The target is dynein regulatory complex subunit 2 from Platyhelminthes.

Target sequence: MAKKKLKNMTEAEKAARLEQQRLAALAAAKKKEDLLHLYLKNKLEKEEQITKINTLKLNHQWRMLLRKAKSKEVKNDLQILKSTFDRIKDRKENILKTLNKELEQSEEQYMMSMRNHLHNLDLLVG

Starting minibinder sequence: SDDEEEEEFGIAAIENVDFMKSFLDSLNAASGPDDDDEEEDEEDERELLRLMAKVKRRAEDFLS

A model of the two together, with the target as the first chain:
């Protein structure tokens, strides 16, 4: 019974089923890639926003500490600490900027590849 | 009073160090498991952690 049903299918029907399965696999792969890109983009944007907010909070706290400082010894230590922290913060922020540029480039390459794929499909269906 | 201002300064210094540590942790999480860390960069971060501990201890001594 099952073998007889398969034997009655035309080669065009088998090719159409295989093409439909291939297109479904491509659509699933695209959806997975879209979800990964969205996840990475949201993660980087969130971390950049957190960094901006933390920078503003730290600068405010630093100004308040300097205005309230009465002890020369602790004030001098805080100044050295802030200078050292700012140097390390700037280095890590440059890493974040580089990661964001790489993600933007990956998004552009992905979008261009998808447009080309959709254009090629339109020409075939035409 | 001057005593209240000095106590507030000491407490604020401790809170600032704790906030800096939290901010550093957030930056380390955001820059991820990138293995491009140089030995010099690791030394800098150890020095920063040492300075944070020094300032916090001095602020605590200031309050005692």
């Amino acid at each position: 019974m099952a073998k007889k049903k398969l034997k009655n299918m035309t080669e065009a029907e088998k090719a159409a089923r295989l093409e439909q399965q291939r297109l479904a696999a491509l659509a699933a792969a695209k959806k997975k890639e879209d979800l990964l890109h969205l996840y990475l983009k949201n993660k980087l944007e969130k971390e950049e926003q957190i960094t901006k907010i933390n920078t503003l909070k730290l600068n405010h706290q630093w100004r308040m500490l300097l205005r309230k400082a009465k002890s020369k010894e602790v004030k001098n230590d805080l100044q050295i600490l802030k200078s050292t922290f700012d140097r390390i913060k700037d280095r890590k922020e440059n890493i974040l900027k580089t990661l964001n540029k790489e993600l933007e480039q990956s998004e552009e390459q992905y979008m261009m590849s998808m447009r080309n794929h959709l254009h090629n499909l339109d020409l075939l269906v035409g | 009073s001057d005593d209240e201002e000095e106590e507030e300064f000491g407490i604020a210094a401790i809170e600032n160090v704790d906030f800096m540590k939290s901010f550093l942790d957030s930056l380390n999480a955001a820059s991820g498991p990138d293995d491009d860390d140089e030995e010099e960069d690791e030394e800098d971060e150890r020095e920063l952690l040492r300075l944070m501990a020094k300032v916090k201890r001095r602020a605590e001594d200031f309050l005692s």

All structures and binding outcomes here are computed predictions rather than measurements.

## Round 1

What happens if the starting binder takes alanine 30 to glutamate in helix 1, plus leucine 48 to tyrosine and methionine 52 to aspartate in helix 2?

Result: The variant ranks far worse than its parent, the best design so far, and has no reliable pose. In the parent, Ala30 touches the target's Glu47 and Leu96, while Leu48 and Met52 cover target Leu81, Thr84, Phe85 and Ile88. Putting charge against this greasy surface is probably costly, though no single mutation can be blamed.

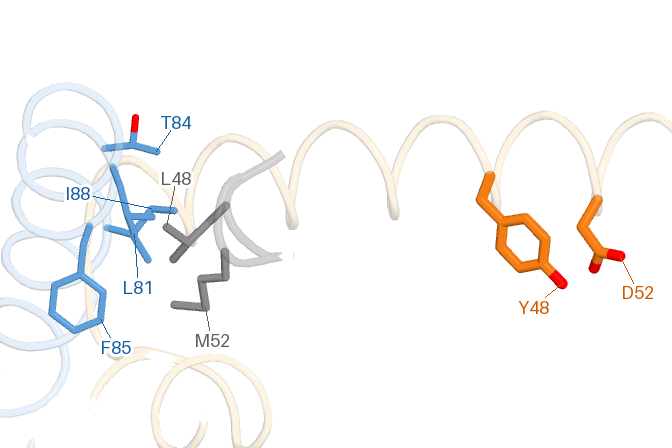
Leucine 48 to tyrosine and methionine 52 to aspartate, overlaid on the parent's pose by target Leu81, Phe85 and Ile88, with old side chains gray, new ones orange and target residues blue. In every panel, a dashed line is a polar contact in that particular model; only those that persist from model to model count as bonds in the text.

## Round 2

How does the binder fare with phenylalanine 9 to tyrosine and asparagine 16 to arginine in helix 1, and glutamate 45 to phenylalanine in helix 2?

Result: It is predicted to bind far worse, and its placement is uncertain. The parent's Phe9 lies against target Leu65, Val74 and Leu78, Asn16 hydrogen-bonds to target Gln61, and Glu45 pairs with target Lys92. Any of these could be disturbed.

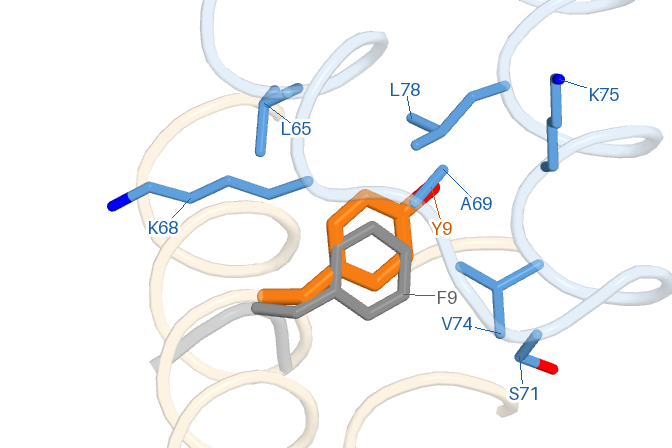
Phenylalanine 9 to tyrosine, near target Leu65, Val74 and Leu78.

## Round 3

What follows from aspartate 2 to methionine, glutamate 5 to proline and phenylalanine 9 to isoleucine, all early in helix 1?

Result: The trio is expected to hurt. Position 2 loses its salt bridge to target Lys70, and position 5 its faint contact there. Ile9 touches target Ala69 and Val74 but gives up Leu65 and Leu78, the latter now met by the binder's Ala13. Lost charge pairing, a smaller side chain and proline's strain on a helix may all contribute.

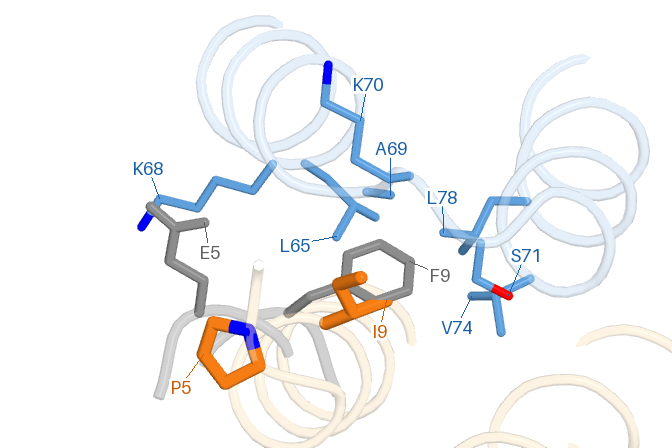
Phenylalanine 9 to isoleucine and glutamate 5 to proline, near target Ala69, Lys70 and Val74.

## Round 4

What about methionine 20 to phenylalanine and leucine 24 to phenylalanine in helix 1, with aspartate 44 to glutamate in helix 2?

Result: A much weaker binder is expected, with no dependable pose. The parent's Met20 fits among target Leu58, Leu81, Lys82 and Phe85, Leu24 leans on target Lys92, and Asp44 bridges target Arg87 and Arg91. Charge is preserved, so extra bulk or length is the likelier problem.

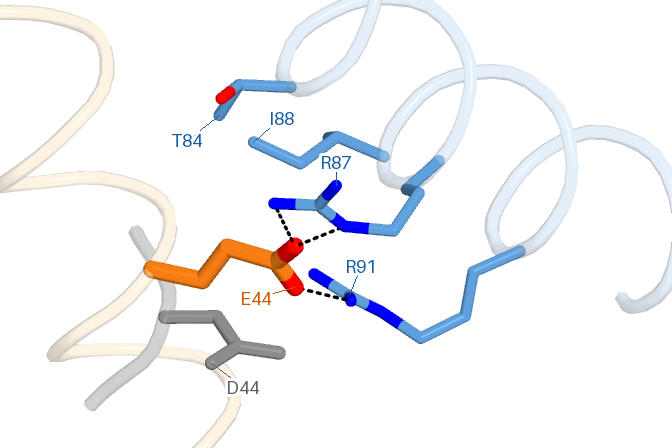
Aspartate 44 to glutamate, beside target Arg87, Ile88 and Arg91.

## Round 5

What does phenylalanine 19 to threonine do in helix 1?

Result: The variant ranks about level with the parent, which is kept. Phe19 rests on target Asn54, Lys57, Leu58 and Gln61, whereas Thr19 makes no lasting contact. Covering this largely polar patch with a ring apparently adds little.

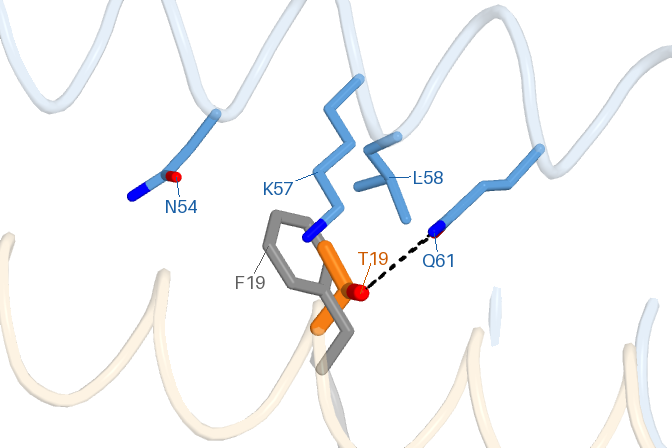
Phenylalanine 19 to threonine, near target Asn54, Lys57, Leu58 and Gln61.

## Round 6

What is the effect of methionine 20 to leucine in helix 1, with aspartate 44 to tryptophan and leucine 48 to phenylalanine in helix 2?

Result: The set is predicted to impair binding severely, leaving the pose unresolved. Tryptophan cannot form Asp44's salt bridges to target Arg87 and Arg91. Positions 20 and 48 stay hydrophobic, but their new shapes may fit poorly around target Phe85.

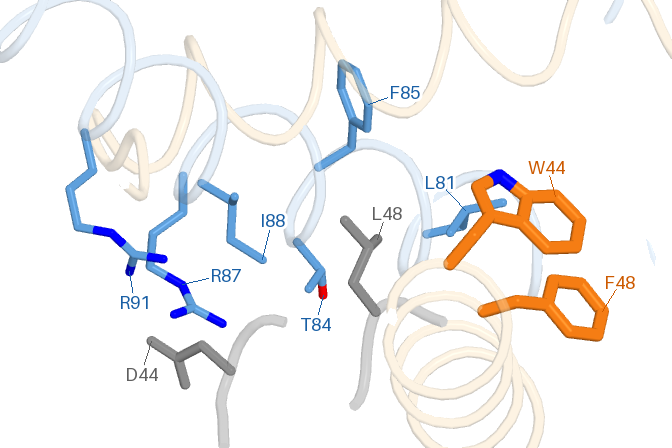
Aspartate 44 to tryptophan and leucine 48 to phenylalanine, overlaid on the parent's pose by target Phe85, Arg87, Ile88 and Arg91.

## Round 7

How does phenylalanine 23 to glutamine play out in helix 1?

Result: The variant is predicted to bind better and becomes the parent. Phe23 touches target Thr51, Asn54, Thr55, Leu58, Phe85 and Lys89. Gln23 keeps only Phe85, which the binder's Met52 stops touching. The contacts do not explain the gain, though a slim, flexible side chain may suit this partly polar spot better than a rigid ring.

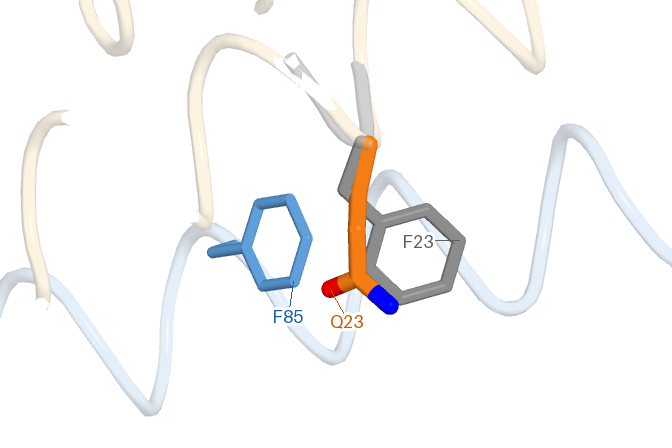
Phenylalanine 23 to glutamine beside target Phe85, with the old binder overlaid on the new pose.

## Round 8

What comes of methionine 20 to leucine and leucine 27 to histidine in helix 1, plus leucine 48 to methionine in helix 2?

Result: This design ranks far below the Gln23 parent and cannot be placed with confidence. The parent's Met20 and Leu48 both meet target Phe85, while Leu27 lies along target Lys89 and Lys92. Histidine may suit the lysines' hydrocarbon stems poorly, or even mild swaps around Phe85 may spoil the fit.

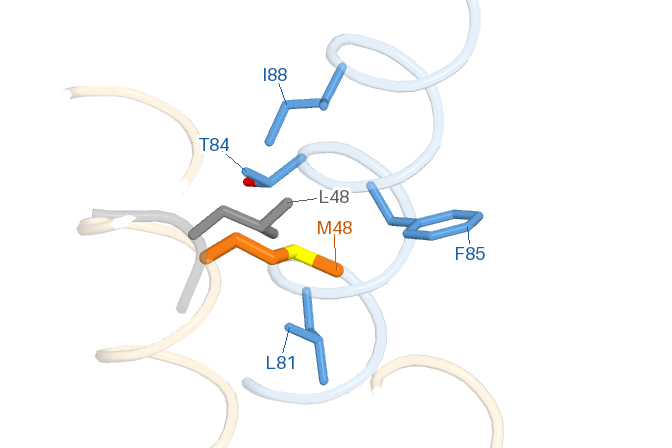
Leucine 48 to methionine, by target Leu81, Thr84, Phe85 and Ile88.

## Round 9

How do phenylalanine 9 to asparagine and leucine 24 to methionine in helix 1 combine with arginine 58 to tyrosine in helix 2?

Result: Together they are expected to hurt greatly, and no trustworthy pose emerges. In this parent, Phe9 covers target Ser71, Val74, Lys75 and Leu78, Leu24 touches target Lys92, and Arg58 pairs with target Asp77. Losing the ring and the positive charge are both plausible causes.

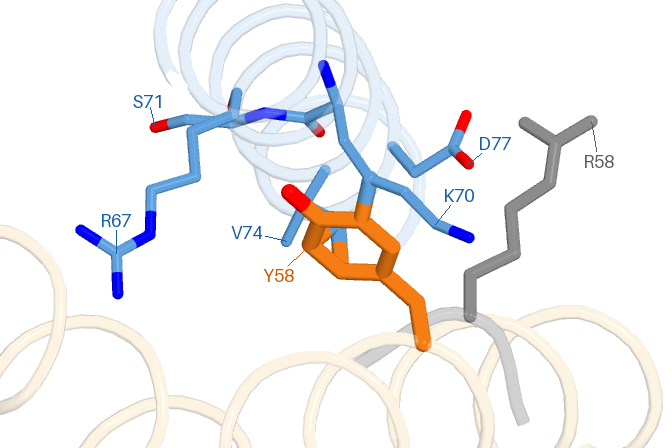
Arginine 58 to tyrosine, near target Lys70, Val74 and Asp77.

## Round 10

What if helix 1 takes methionine 20 to isoleucine and asparagine 28 to tyrosine, and helix 2 takes leucine 48 to aspartate?

Result: The variant is predicted to bind much worse, without a credible pose. In the parent's arrangement, Asp48 would bury a charge against target Phe85 and Ile88. Met20's packing and Asn28's hydrogen bond to target Lys92 are also at stake.

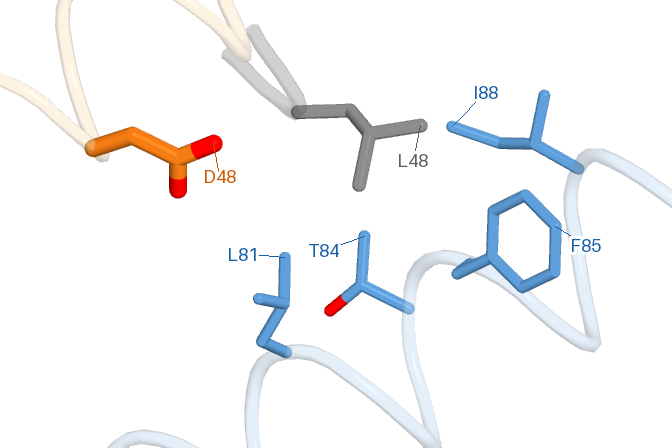
Leucine 48 to aspartate, overlaid on the parent's pose by target Thr84, Phe85 and Ile88.

## Round 11

Where do phenylalanine 9 to isoleucine, leucine 27 to tryptophan and asparagine 28 to tyrosine, all in helix 1, leave the binder?

Result: It ranks far worse. Ile9 only grazes the target surface that Phe9 covers, Tyr28 loses the hydrogen bond to target Lys92, and the binder's Leu24 also leaves that lysine. Trp27 adds target Phe85 to its lysine contacts, and the binder's Glu40 pairs with target Arg91, but these gains apparently cannot compensate.

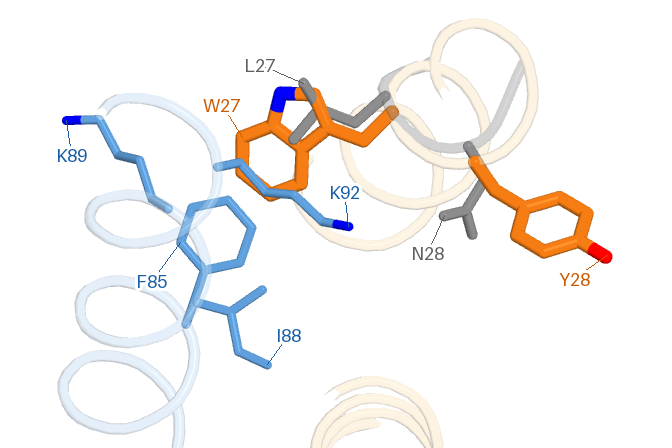
Leucine 27 to tryptophan and asparagine 28 to tyrosine near target Phe85, Lys89 and Lys92, with the old binder overlaid on the new pose.

## Round 12

What does leucine 51 to glutamine bring to helix 2?

Result: Predicted binding is essentially unchanged, and the parent stays. Gln51 retains leucine's contact with target Leu81 and adds a hydrogen bond to target Thr84. That bond may offset the cost of a more polar side chain.

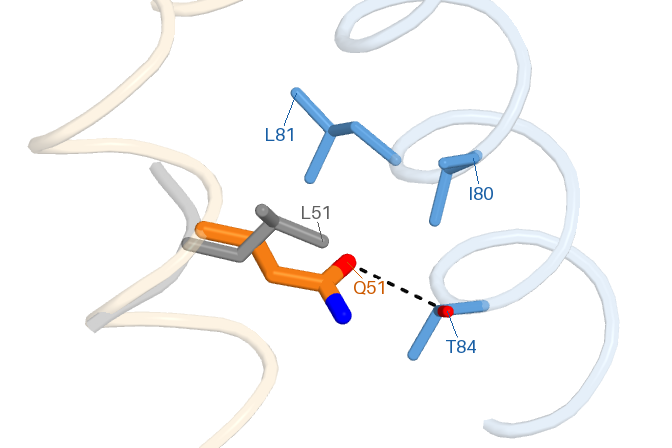
Leucine 51 to glutamine, near target Ile80, Leu81 and Thr84.

## Round 13

And leucine 48 to asparagine, one turn earlier in helix 2?

Result: This mutation alone is predicted to impair binding drastically, and the pose becomes unreliable. Leu48 nestles against target Thr84, Phe85 and Ile88, where a similarly sized amide probably cannot replace its hydrophobic packing. Shape may matter too, since tyrosine, phenylalanine and methionine here also rank far worse, though always alongside other mutations.

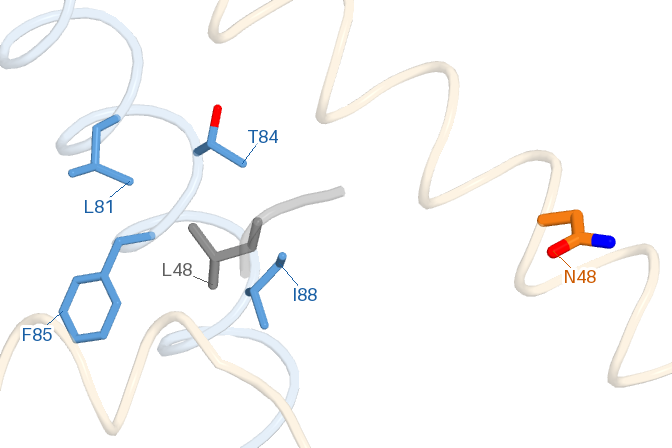
Leucine 48 to asparagine, overlaid on the parent's pose by target Thr84, Phe85 and Ile88.

## Round 14

How is valine 55 to phenylalanine received in helix 2?

Result: The variant is expected to be a weaker binder. Phe55 keeps valine's contacts with target Asp77, Leu78 and Leu81 and adds Val74. The binder's Met52 regains target Phe85, and its Arg58 pairs with target Glu73. These additions do not explain the decline, although the ring may crowd a space suited to valine.

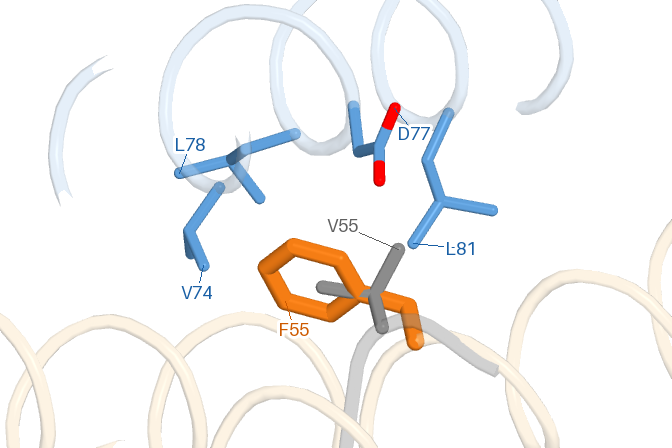
Valine 55 to phenylalanine, among target Val74, Asp77, Leu78 and Leu81.

## Round 15

What results from methionine 20 to alanine in helix 1, with aspartate 41 to alanine and aspartate 44 to proline in helix 2?

Result: The design is predicted to bind worse, in a shifted pose. Ala20 touches target Leu58 and Phe85 but cannot reach Leu81 or Lys82. Both aspartates' salt bridges to the target's arginines vanish, leaving Pro44 against target Ile88. The binder's Glu5 gains a bridge to target Lys70, but the losses seem to dominate.

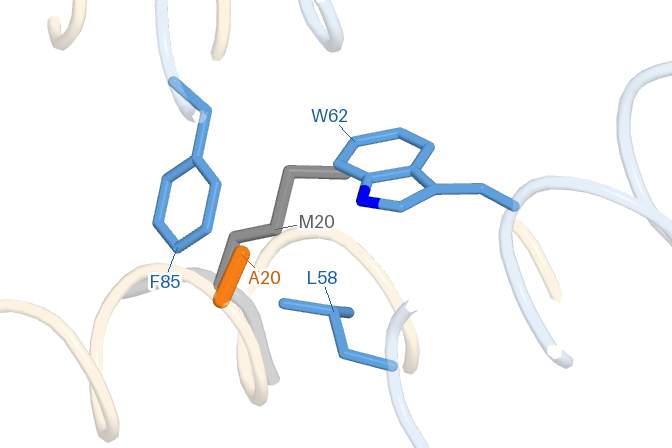
Methionine 20 to alanine near target Leu58, Trp62 and Phe85, with the old binder overlaid on the new pose.

## Round 16

What changes with leucine 24 to isoleucine in helix 1?

Result: The ranking hardly moves, so the parent is retained. Ile24 still touches target Lys92 and adds Phe85, while the binder's Leu27 reaches target Glu93. These similarly sized hydrophobic residues seem interchangeable here.

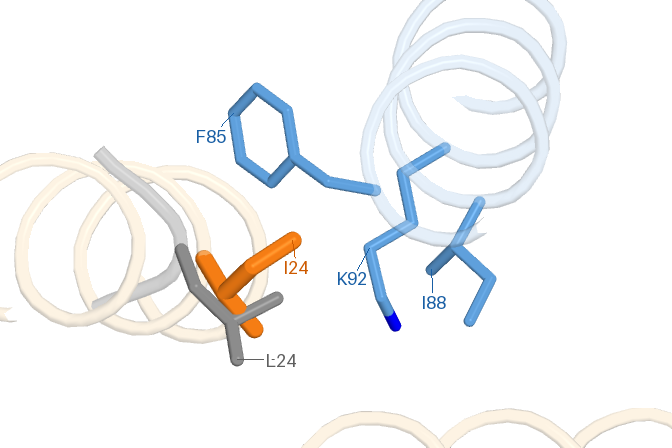
Leucine 24 to isoleucine, near target Phe85, Ile88 and Lys92.

## Round 17

How does the binder respond to glutamine 23 to methionine in helix 1, arginine 58 to asparagine in helix 2 and serine 64 to threonine in the tail?

Result: It is expected to bind about as well as the parent, which stays. Met23 keeps target Phe85 and adds Lys89. Asn58 trades the salt bridge to target Asp77 for contact with Lys70, while the binder's Lys54 pairs with target Glu73, perhaps compensating. Position 64 has no lasting target contact either way.

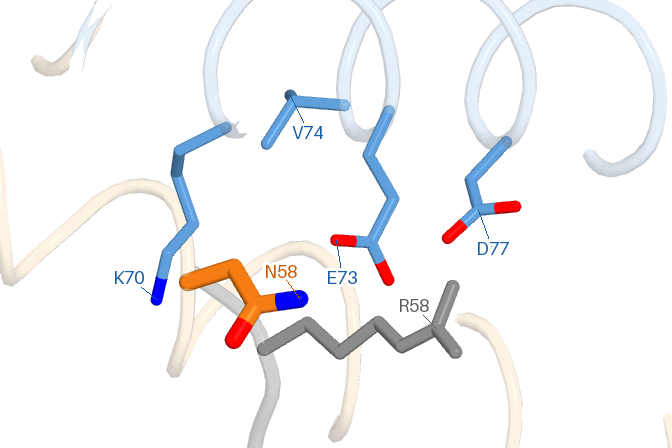
Arginine 58 to asparagine, near target Lys70, Glu73 and Asp77.

## Round 18

What does leucine 27 to proline do late in helix 1?

Result: It is expected to make a far weaker binder. Pro27 loses leucine's contacts with target Lys89 and Lys92. The binder's Leu24 and Asn28 also let go of Lys92, and its Asp41 stops packing against target Arg91. Proline lacks the backbone hydrogen a helix needs, so local distortion could explain the spreading losses.

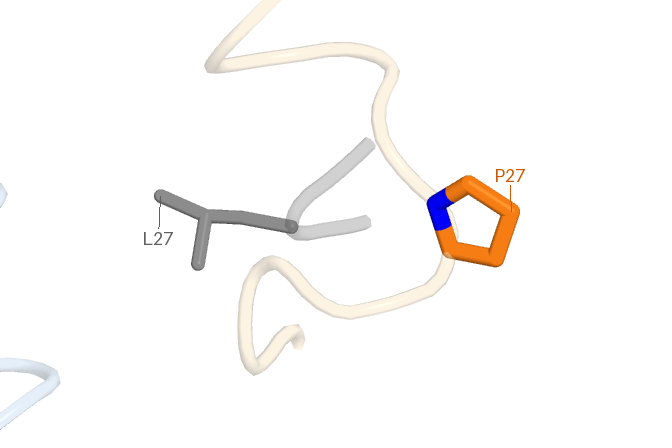
Leucine 27 to proline, with the old binder overlaid on the new pose and no target residue near enough to draw.

## Round 19

What happens with glutamate 6 to aspartate and asparagine 16 to phenylalanine in helix 1, plus glutamate 45 to threonine in helix 2?

Result: The set is predicted to improve binding greatly and is kept. Asn16 has no lasting contact in this parent, whereas Phe16 sits against target Leu58, Gln61, Trp62 and Leu65. Asp6 exchanges contact with target Arg67 for a salt bridge to Lys70, joined by the binder's Asp2 and Glu5 as the pose shifts. Thr45 gives up the bridge to target Lys92 and only brushes Ile88. Filling a hydrophobic patch with Phe16 is an appealing explanation, but it is never tested alone.

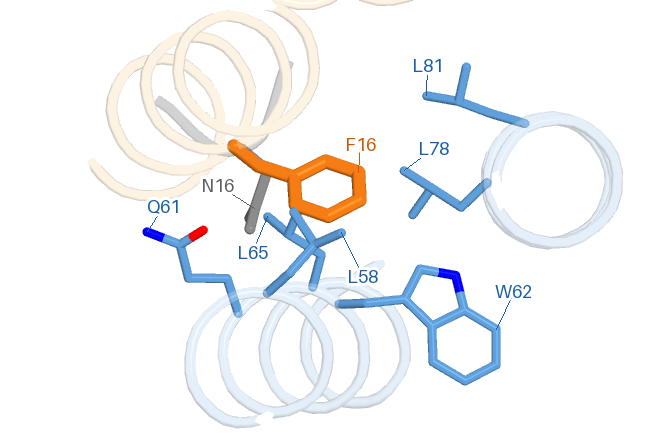
Asparagine 16 to phenylalanine among target Leu58, Gln61, Trp62 and Leu65, with the old binder overlaid on the new pose.

## What the target wants

The best design carries the mutations from rounds 7 and 19. It ranks far better than the start, and its interface is predicted with confidence.

Final sequence: SDDEEDEEFGIAAIEFVDFMKSQLDSLNAASGPDDDDEEEDEEDTRELLRLMAKVKRRAEDFLS

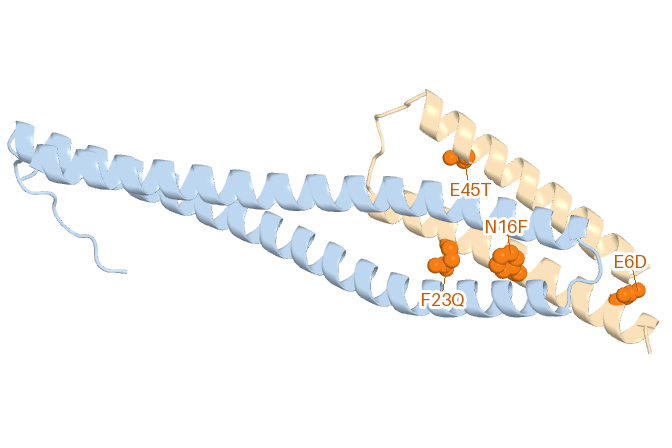
The final complex, with the target pale blue, the binder pale orange and side chains that differ from the start as orange spheres.

The predictions favor a closely fitted hydrophobic core. Binder Phe9 and Phe16 cover the region around target Leu65, while Met20 and Leu48 meet target Phe85 and its neighbors, with Leu27 alongside and a compact Val55 against target Leu81. Single mutations support keeping Leu48, Leu27 and Val55, while support for the others comes from combined changes.

Around this core, the favored design matches the target's charges. Binder acids at 2, 5 and 6 face target Lys70, those at 41 and 44 face Arg91 and Arg87, and Asp34 and Asn28 engage Lys92. Binder Lys54 and Arg58 meet the acidic patch at target Glu73 and Asp77, though Arg58 appears replaceable. Binder positions 19, 24 and 51 tolerate some change, and 23 does better with glutamine than phenylalanine.

The predictions argue against a polar residue at 48, proline at 27 and a bulky ring at 55, and against assuming that more contacts make a better binder.